# Fitting a nanobody to a small zinc finger protein

How does a binder grip a surface where greasy side chains sit among long, charged ones? Covering nonpolar atoms usually pays, but covering a charge costs energy unless a partner replaces the water it loses. This site, on a small bacterial CPxCG-related zinc finger protein, mixes both chemistries across helix, strand and loop.

Target: MNGRELGGHVELLRLESRGVLDDLPCPACGADTVQVRYTNPFEGEYRVWFLCSRCDFRTRAQASGKPPHYTPERVDEELQEQDRR

Starting nanobody: QVQLQESGGGLVQAGGSLRLSCAASGSISKISDAGWYRQAPGKEREFVAGIDSNGRKGYADSVKGRFTISRDNDTVYLQMNSLKPEDTAVYYCAALVLESGRRRDFILYWGQGTQVTVSS

The two are predicted to dock like this:
């Protein structure tokens, strides 16, 4: 009954595009505990993951190229293996 | 995986109506939340209307009373009445799709957009 999850997901993408990669607002629990992680499962294919450290919320979006704030330190190896499947 | 395809855009005179459709296709048809966003030239993409998995609806103030969002299984609609030149934009469908086997592992998809032009 509370809030729209779609709007929250879209806001996460907006914030990531502006370089905000930590302490993002979680659409599910409302805490500022979402972190950005990246995967690169195939050459030229990148995905942006949003992971809440407080609850089990997670979501992803396919990027249209290498994300502008991509760094190797934010690659998540387990999610990358999941994305390869 | 999942593809969203908008249709129903076009040229219409002020005061007219259009009905946009967004059809989801692919191997997954578990759309949770869906909505419409729009982008006019030189402006940022903005929220227009949304509908959640329980059928609860929300609208931007600028379209309340004129636009109605609805859904029918894997199709999302936007009925646009009393159109104004200010509604001219590319309209994008957005949908959260539940990843198989997980309740909180959603994937956000966007459509390619459909042009709506309202002439005065």
């Amino acid at each position: 009954m509370n809030g729209r999850e779609l709007g929250g997901h879209v806001e996460l993408l907006r914030l990531e595009s502006r370089g905000v990669l930590d302490d993002l607002p979680c659409p599910a629990c409302g805490a500022d505990t979402v972190q950005v992680r990246y995967t690169n499962p195939f050459e030229g294919e990148y995905r942006v993951w949003f992971l809440c450290s407080r609850c089990d919320f997670r979501t992803r979006a396919q990027a249209s190229g290498k994300p502008p704030h991509y760094t190797p330190e934010r690659v998540d190896e387990e999610l990358q293996e999941q994305d390869r499947r | 995986q999942v593809q969203l395809q908008e249709s129903g855009g076009g040229l219409v005179q002020a005061g007219g109506s259009l009905r946009l459709s967004c059809a989801a296709s692919g191997s997954i048809s578990k759309i949770s939340d869906a909505g419409w966003y729009r982008q006019a030239p030189g402006k940022e993409r903005e929220f227009v209307a949304g509908i959640d998995s329980n059928g609860r609806k929300g609208y931007a103030d600028s379209v309340k009373g004129r636009f109605t969002i609805s859904r029918d299984n894997d199709t999302v609609y936007l009925q646009m009445n009393s159109l104004k030149p200010e509604d001219t934009a590319v309209y994008y469908c957005a949908a959260l799709v539940l990843e198989s086997g997980r309740r909180r592992d959603f994937i956000l998809y966007w459509g390619q957009g459909t042009q709506v032009t309202v002439s005065s």

Each chain is numbered sequentially, without antibody-specific numbering. All structures and binding effects here are computed, not measured. Every design adds its nanobody substitutions to the best design so far and is compared with it.

## G58->N/F106->L

G58 in CDR2 has no lasting target contact. F106 in CDR3 rests against target H9 and makes backbone hydrogen bonds with target T59 and R60.

The pair is predicted to stabilize the complex and is kept. N58 stays unengaged, L106 retains only the T59 bond, and binder Y109 gains a hydrogen bond to R60. These mixed changes do not clearly explain the gain.

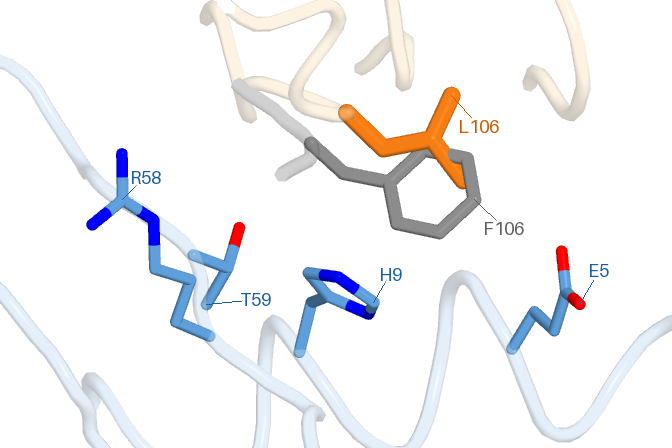
F106->L near target H9, R58 and T59, with the old side chain gray, the new one orange and target residues blue. Dashes in these pictures mark polar contacts in a single prediction; a bond that most other predictions lack is treated as absent in the text.

## N54->D/L96->F/L108->I

N54 in CDR2 is unengaged. In CDR3, L96 meets target L6 and H9, while L108 covers target H9 and V10 and pairs its backbone with target R60.

The modelled interface deteriorates sharply, and no reliable binding arrangement emerges. Branching next to the backbone at 108 may fit poorly, but any of the three could be responsible.

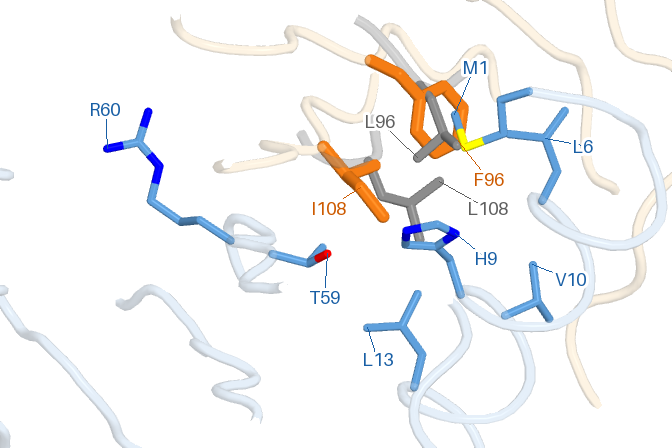
L108->I and L96->F with target L6, H9, V10 and R60.

## S32->Q/G35->H

Both positions lie in CDR1, where S32 has no regular partner and G35 grazes target L6.

This design is computed to be unfavorable, and its placement on the target is uncertain. A histidine ring may need more room than glycine's position offers.

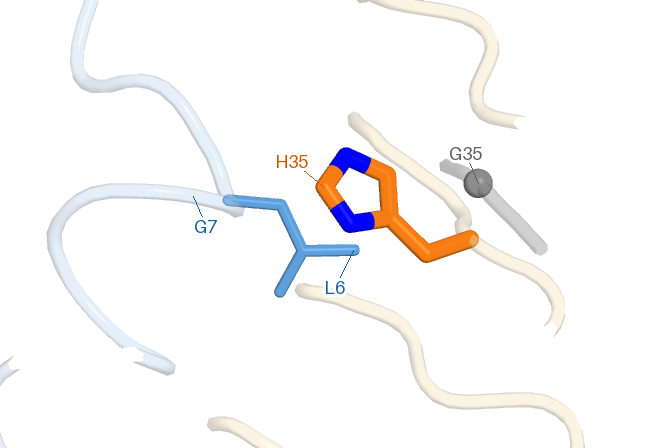
G35->H beside target L6 and G7.

## S32->D/A34->V/G35->L

Binder S32 is free of the target, while A34 and G35 just reach target L6.

Together these substitutions are predicted to destabilize the complex severely, leaving no dependable model of the contacts. Two enlarged side chains could crowd L6 or disturb the nanobody's own fold.

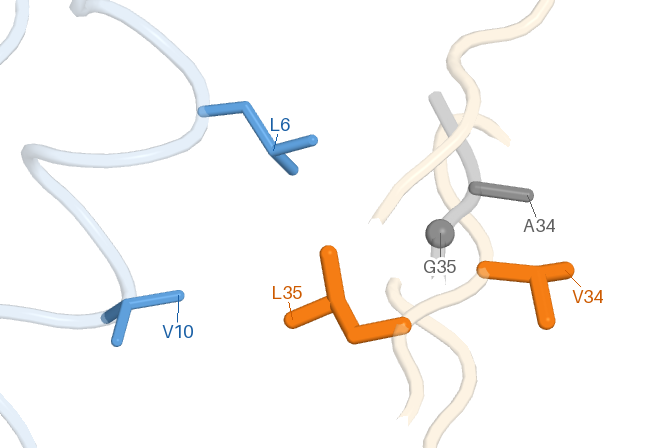
G35->L and A34->V near target L6 and V10.

## D33->S/G35->S/L106->E

Binder D33 brushes target E5 and L6, G35 skims L6, and L106 bonds through its backbone to target T59.

The modelled interface deteriorates, with no trustworthy docking. The cause is unresolved, though all three designs that replace G35 lose ground, suggesting that space there is tight.

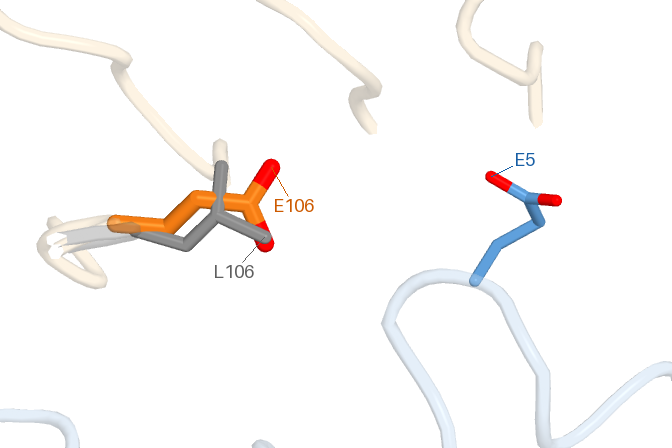
L106->E with target E5.

## D33->S/L108->F

Binder D33 still lies at the edge of target E5 and L6. L108 contacts target H9 and V10 and the R60 backbone.

Here the modelled interface improves, and both substitutions carry forward. S33 hydrogen-bonds to the target's R4 backbone. F108 keeps the old contacts and adds target L6 and L13, although binder Y109 loses its R60 bond. The broader ring probably covers more of the nonpolar helix face, while serine removes a negative charge near E5. Either or both may help.

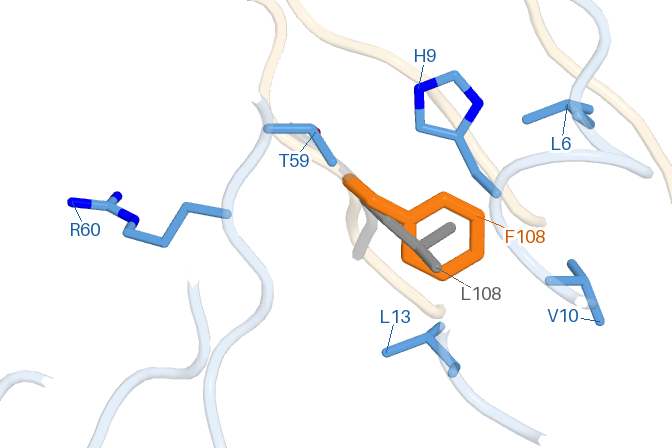
L108->F among target L6, H9, V10 and L13.

## A94->Y/D105->F

In CDR3, A94 nestles against target L6. D105 touches target W49, forms a salt bridge with target R58 and hydrogen-bonds to target Q82.

The computed result is strongly unfavorable, with no credible bound structure. Tyrosine may overfill alanine's space, and phenylalanine cannot reproduce aspartate's polar bonds.

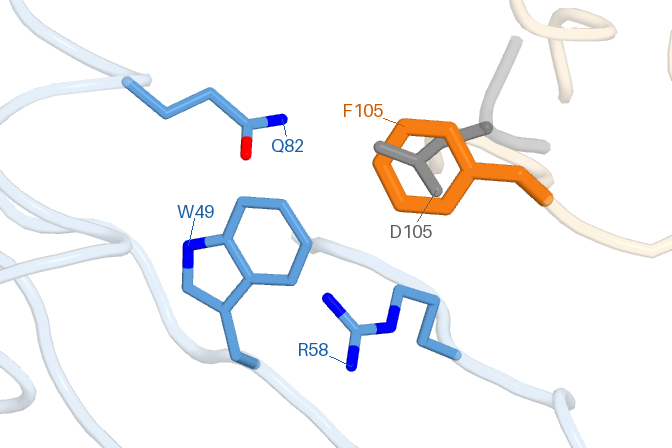
D105->F near target W49, R58 and Q82.

## L96->F/S100->K/R103->E

Within CDR3, L96 contacts target R4, L6 and H9, and S100 has no partner. R103 leans on target R58, putting positive charges together.

This combination is predicted to stabilize the complex and becomes the best design so far. F96 meets L6 and H9, K100 remains free, and E103 lightly contacts target R60, Q82 and R85. Relief of charge repulsion is a plausible but unisolated contribution. F96, part of an earlier setback, is evidently tolerated in this setting.

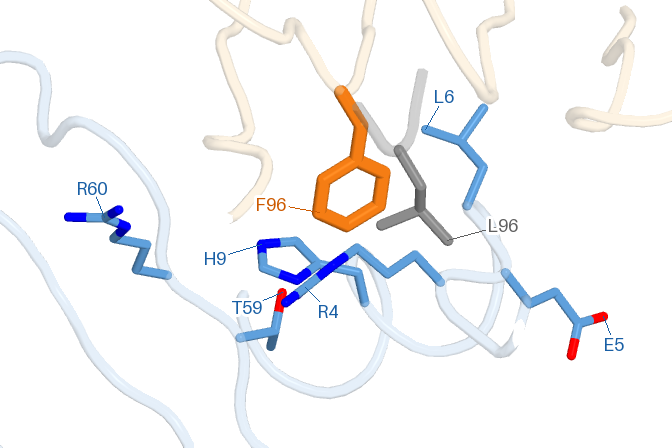
L96->F with target R4, E5, L6 and H9.

## R104->P/D105->L

Binder R104 makes no sustained contact, and D105 hydrogen-bonds to target Q82.

A large destabilization is predicted, and the nanobody's position becomes uncertain. Proline may restrict the CDR3 backbone, while leucine cannot keep the side-chain hydrogen bond. This design cannot separate the two effects.

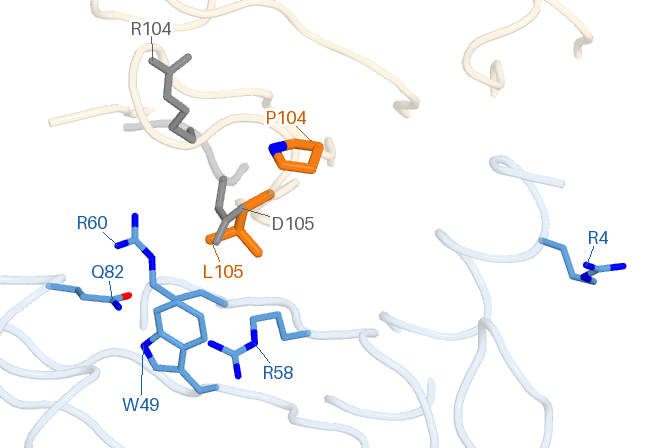
D105->L and R104->P near target W49, R58, R60 and Q82.

## A34->P/L106->P/F108->L

Binder A34 grazes target L6, and L106 grazes target R60. F108 spans target L6, H9, V10, L13 and A61, with backbone bonds to target R60 and Q62.

The modelled interface deteriorates markedly. Both prolines keep the faint contacts, and L108 preserves the backbone bonds but loses H9, V10 and L13. Reduced helix coverage is a likely cost, possibly compounded by proline strain.

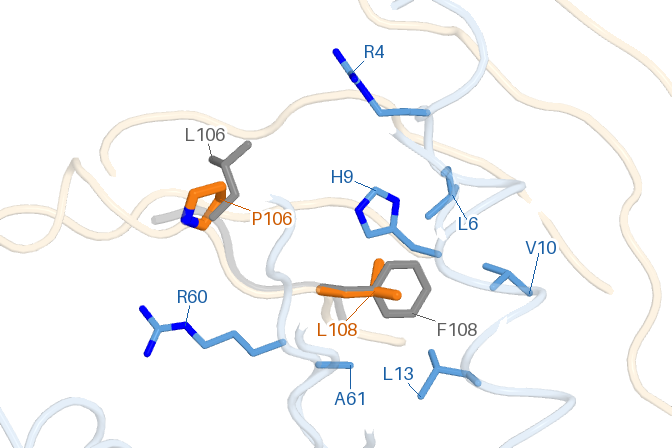
F108->L and L106->P with target L6, H9, V10, L13 and R60.

## S32->I/F96->I/D105->L

Binder S32 is unengaged, F96 lies against target L6 and H9, and D105 bonds to target Q82.

The trio is computed to be favorable and is carried forward. The nanobody shifts on the target: I32 meets R4, I96 reaches R4, E5, L6 and H9, and L105 lies across W49, R58 and T59. Binder S53 gains hydrogen bonds to E5. Against that, binder K30 approaches the like-charged R4, I107 leaves target A61, and F108 loses its backbone bond to target Q62.

Arginine has a hydrocarbon stem beneath its charged tip, so nonpolar contact with R4 and R58 may help explain the net gain. L105's presence here also casts suspicion on P104 in the earlier pairing.

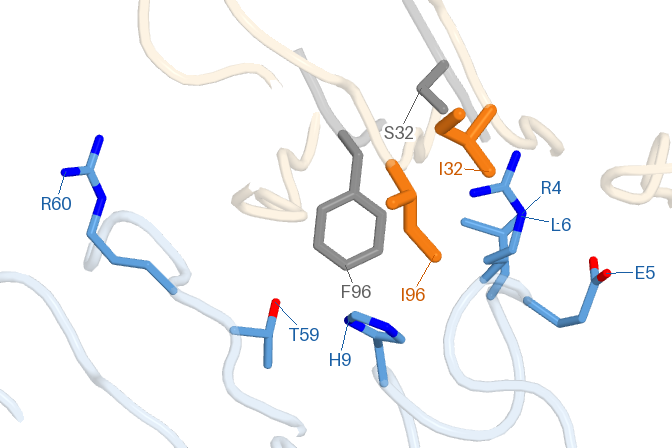
F96->I and S32->I with target R4, E5, L6 and H9.

## D52->Y/L105->Y

D52 in CDR2 sits near the similarly negative target E5. Binder L105 covers target W49, R58 and T59.

These tyrosines are predicted to destabilize the complex. Y52 rests on E5 and hydrogen-bonds to it, while Y105 keeps W49 and R58 but loses T59. The flat ring may fit less well than leucine, although a hidden cost at 52 remains possible.

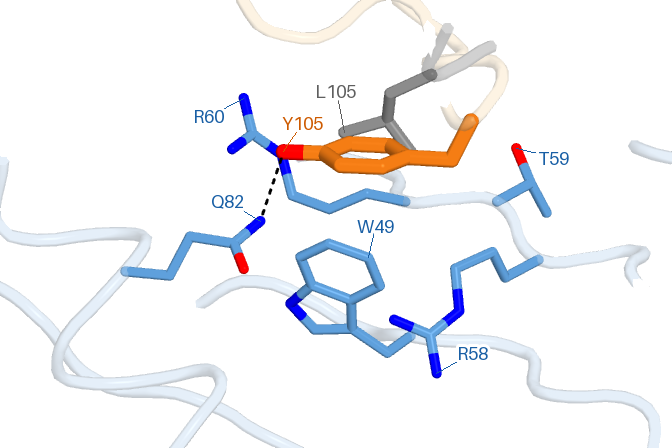
L105->Y beside target W49, R58 and T59.

## S53->D/L106->I/Y109->E

S53 in CDR2 hydrogen-bonds to target E5. In CDR3, L106 contacts target R4 and makes backbone bonds with target T59 and R60, while Y109 brushes R60 and target Q62.

The outcome is computed to be highly unfavorable. D53 trades the E5 bonds for a salt bridge with R4. I106 keeps its backbone bonds but leaves R4, E109 only skims Q62, and binder L105 loses target R58. One exposed salt bridge apparently cannot repay these losses.

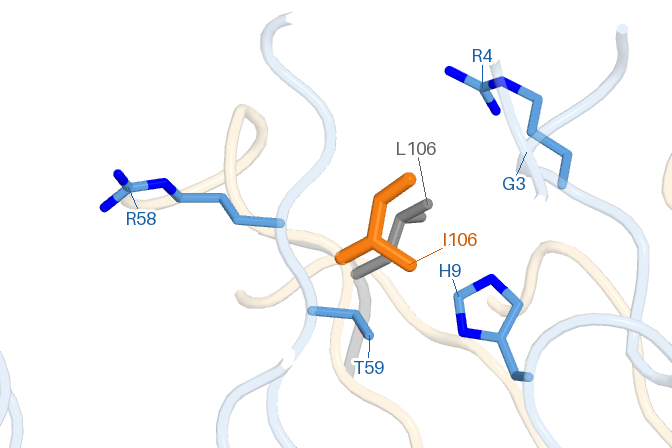
L106->I near target R4, H9, R58 and T59.

## S33->R/A94->H/L106->I

Binder S33 bonds to the target's R4 backbone, and A94 touches target L6. L106 meets R4 and the target strand at T59 and R60.

The modelled interface suffers a steep deterioration, and the contacts cannot be assigned reliably. Arginine could repel R4, histidine could crowd L6, and I106 now features in two large setbacks.

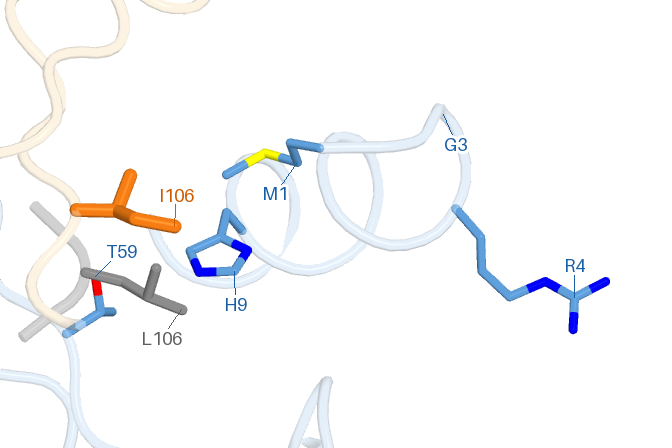
L106->I with target G3, R4, H9 and T59.

## I32->Q/A94->N

Binder I32 rests on target R4, and A94 on target L6.

Making both polar is predicted to destabilize the complex greatly, with no convincing docking. Tyrosine, histidine and asparagine at 94 have each accompanied a large loss. That suggests a small nonpolar space, though none is tested alone.

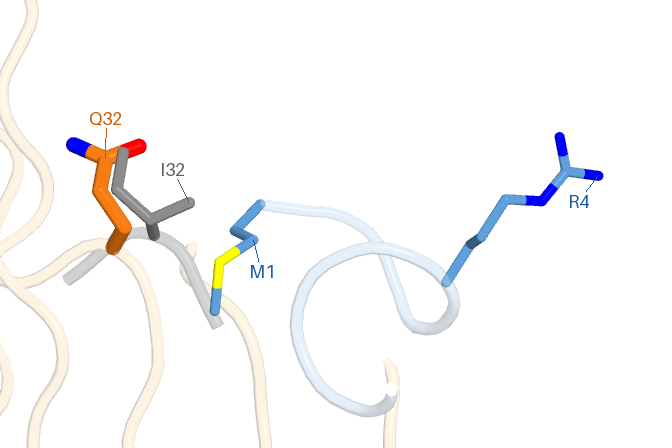
I32->Q near target M1 and R4.

## I32->T/L105->M

Binder I32 contacts target R4, while L105 spans target W49, R58 and T59.

Despite the modest chemical changes, the modelled interface deteriorates substantially. T32 keeps R4 and adds a hydrogen bond to its backbone. M105 retains only W49, and binder L106 loses its backbone pairing with target R60. Leucine's branched shape may seat this stretch of CDR3 better than flexible methionine does.

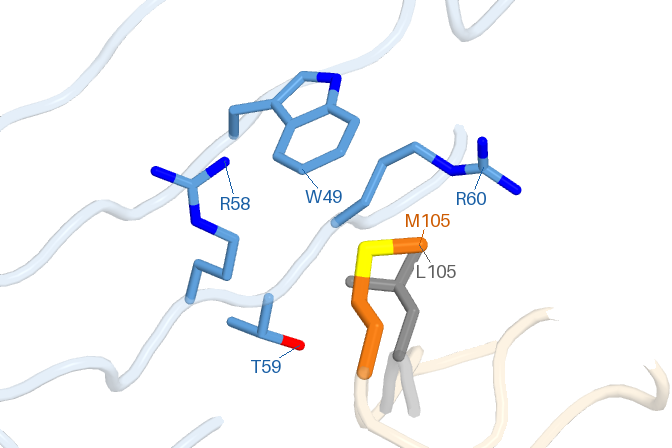
L105->M with target W49, R58, T59 and R60.

## I32->V/D52->Y/L105->K

Binder I32 lies on target R4, D52 neighbors target E5, and L105 covers target W49, R58 and T59.

This set is computed to be very unfavorable. The nanobody shifts, with V32 only grazing target M1, Y52 resting on E5 and K105 bringing positive charge close to R58. Binder A94 loses target L6. Binder K30 and R102 move away from target arginines, but that relief seems outweighed by lost packing and the new repulsion.

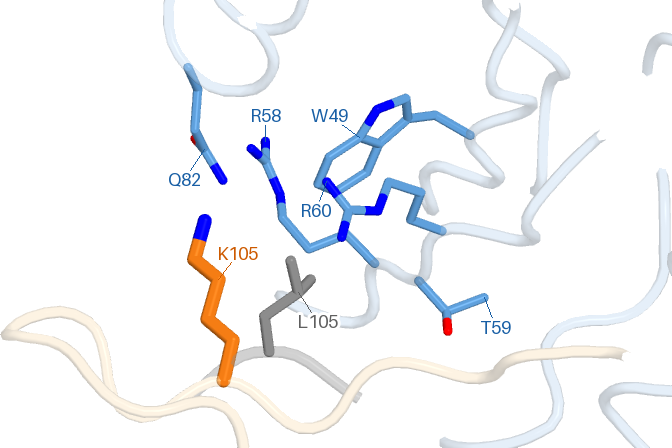
L105->K near target W49, R58 and R60.

## What this target wants

The best design overall is the one produced by S32->I/F96->I/D105->L. Its interface is modelled with confidence and predicted to be far more favorable than the starting one.

Final nanobody: QVQLQESGGGLVQAGGSLRLSCAASGSISKIISAGWYRQAPGKEREFVAGIDSNGRKNYADSVKGRFTISRDNDTVYLQMNSLKPEDTAVYYCAAIVLEKGRERLLIFYWGQGTQVTVSS

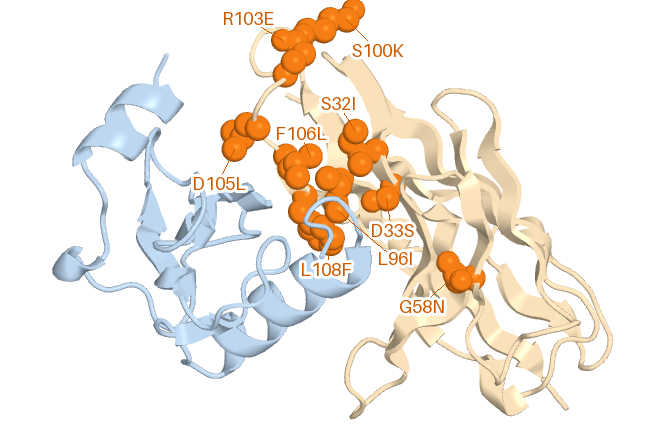
The whole final complex, with the target pale blue, the binder pale orange and side chains that differ from the start as orange spheres.

Because substitutions arrive in groups, single-position preferences are inferences. The predictions favor nonpolar coverage of the target helix: a broad aromatic at binder 108 over L6, H9, V10 and L13, a hydrophobic residue such as isoleucine at 96, and small alanine at 94. Framework Y37 and W110 also cover target V10.

Along the target strand, they favor leucine at binder 105 against W49, R58 and T59, with binder 106 and 108 pairing with the R60 backbone. At target R4 and E5, they favor binder I32 for packing and small serines at 33 and 53 for hydrogen bonds.

The predictions disfavor designs that enlarge binder G35 or A94, put proline at 34, 104 or 106, or place positive charge beside target R58. A new polar bond is not expected to be enough when it comes with lost packing.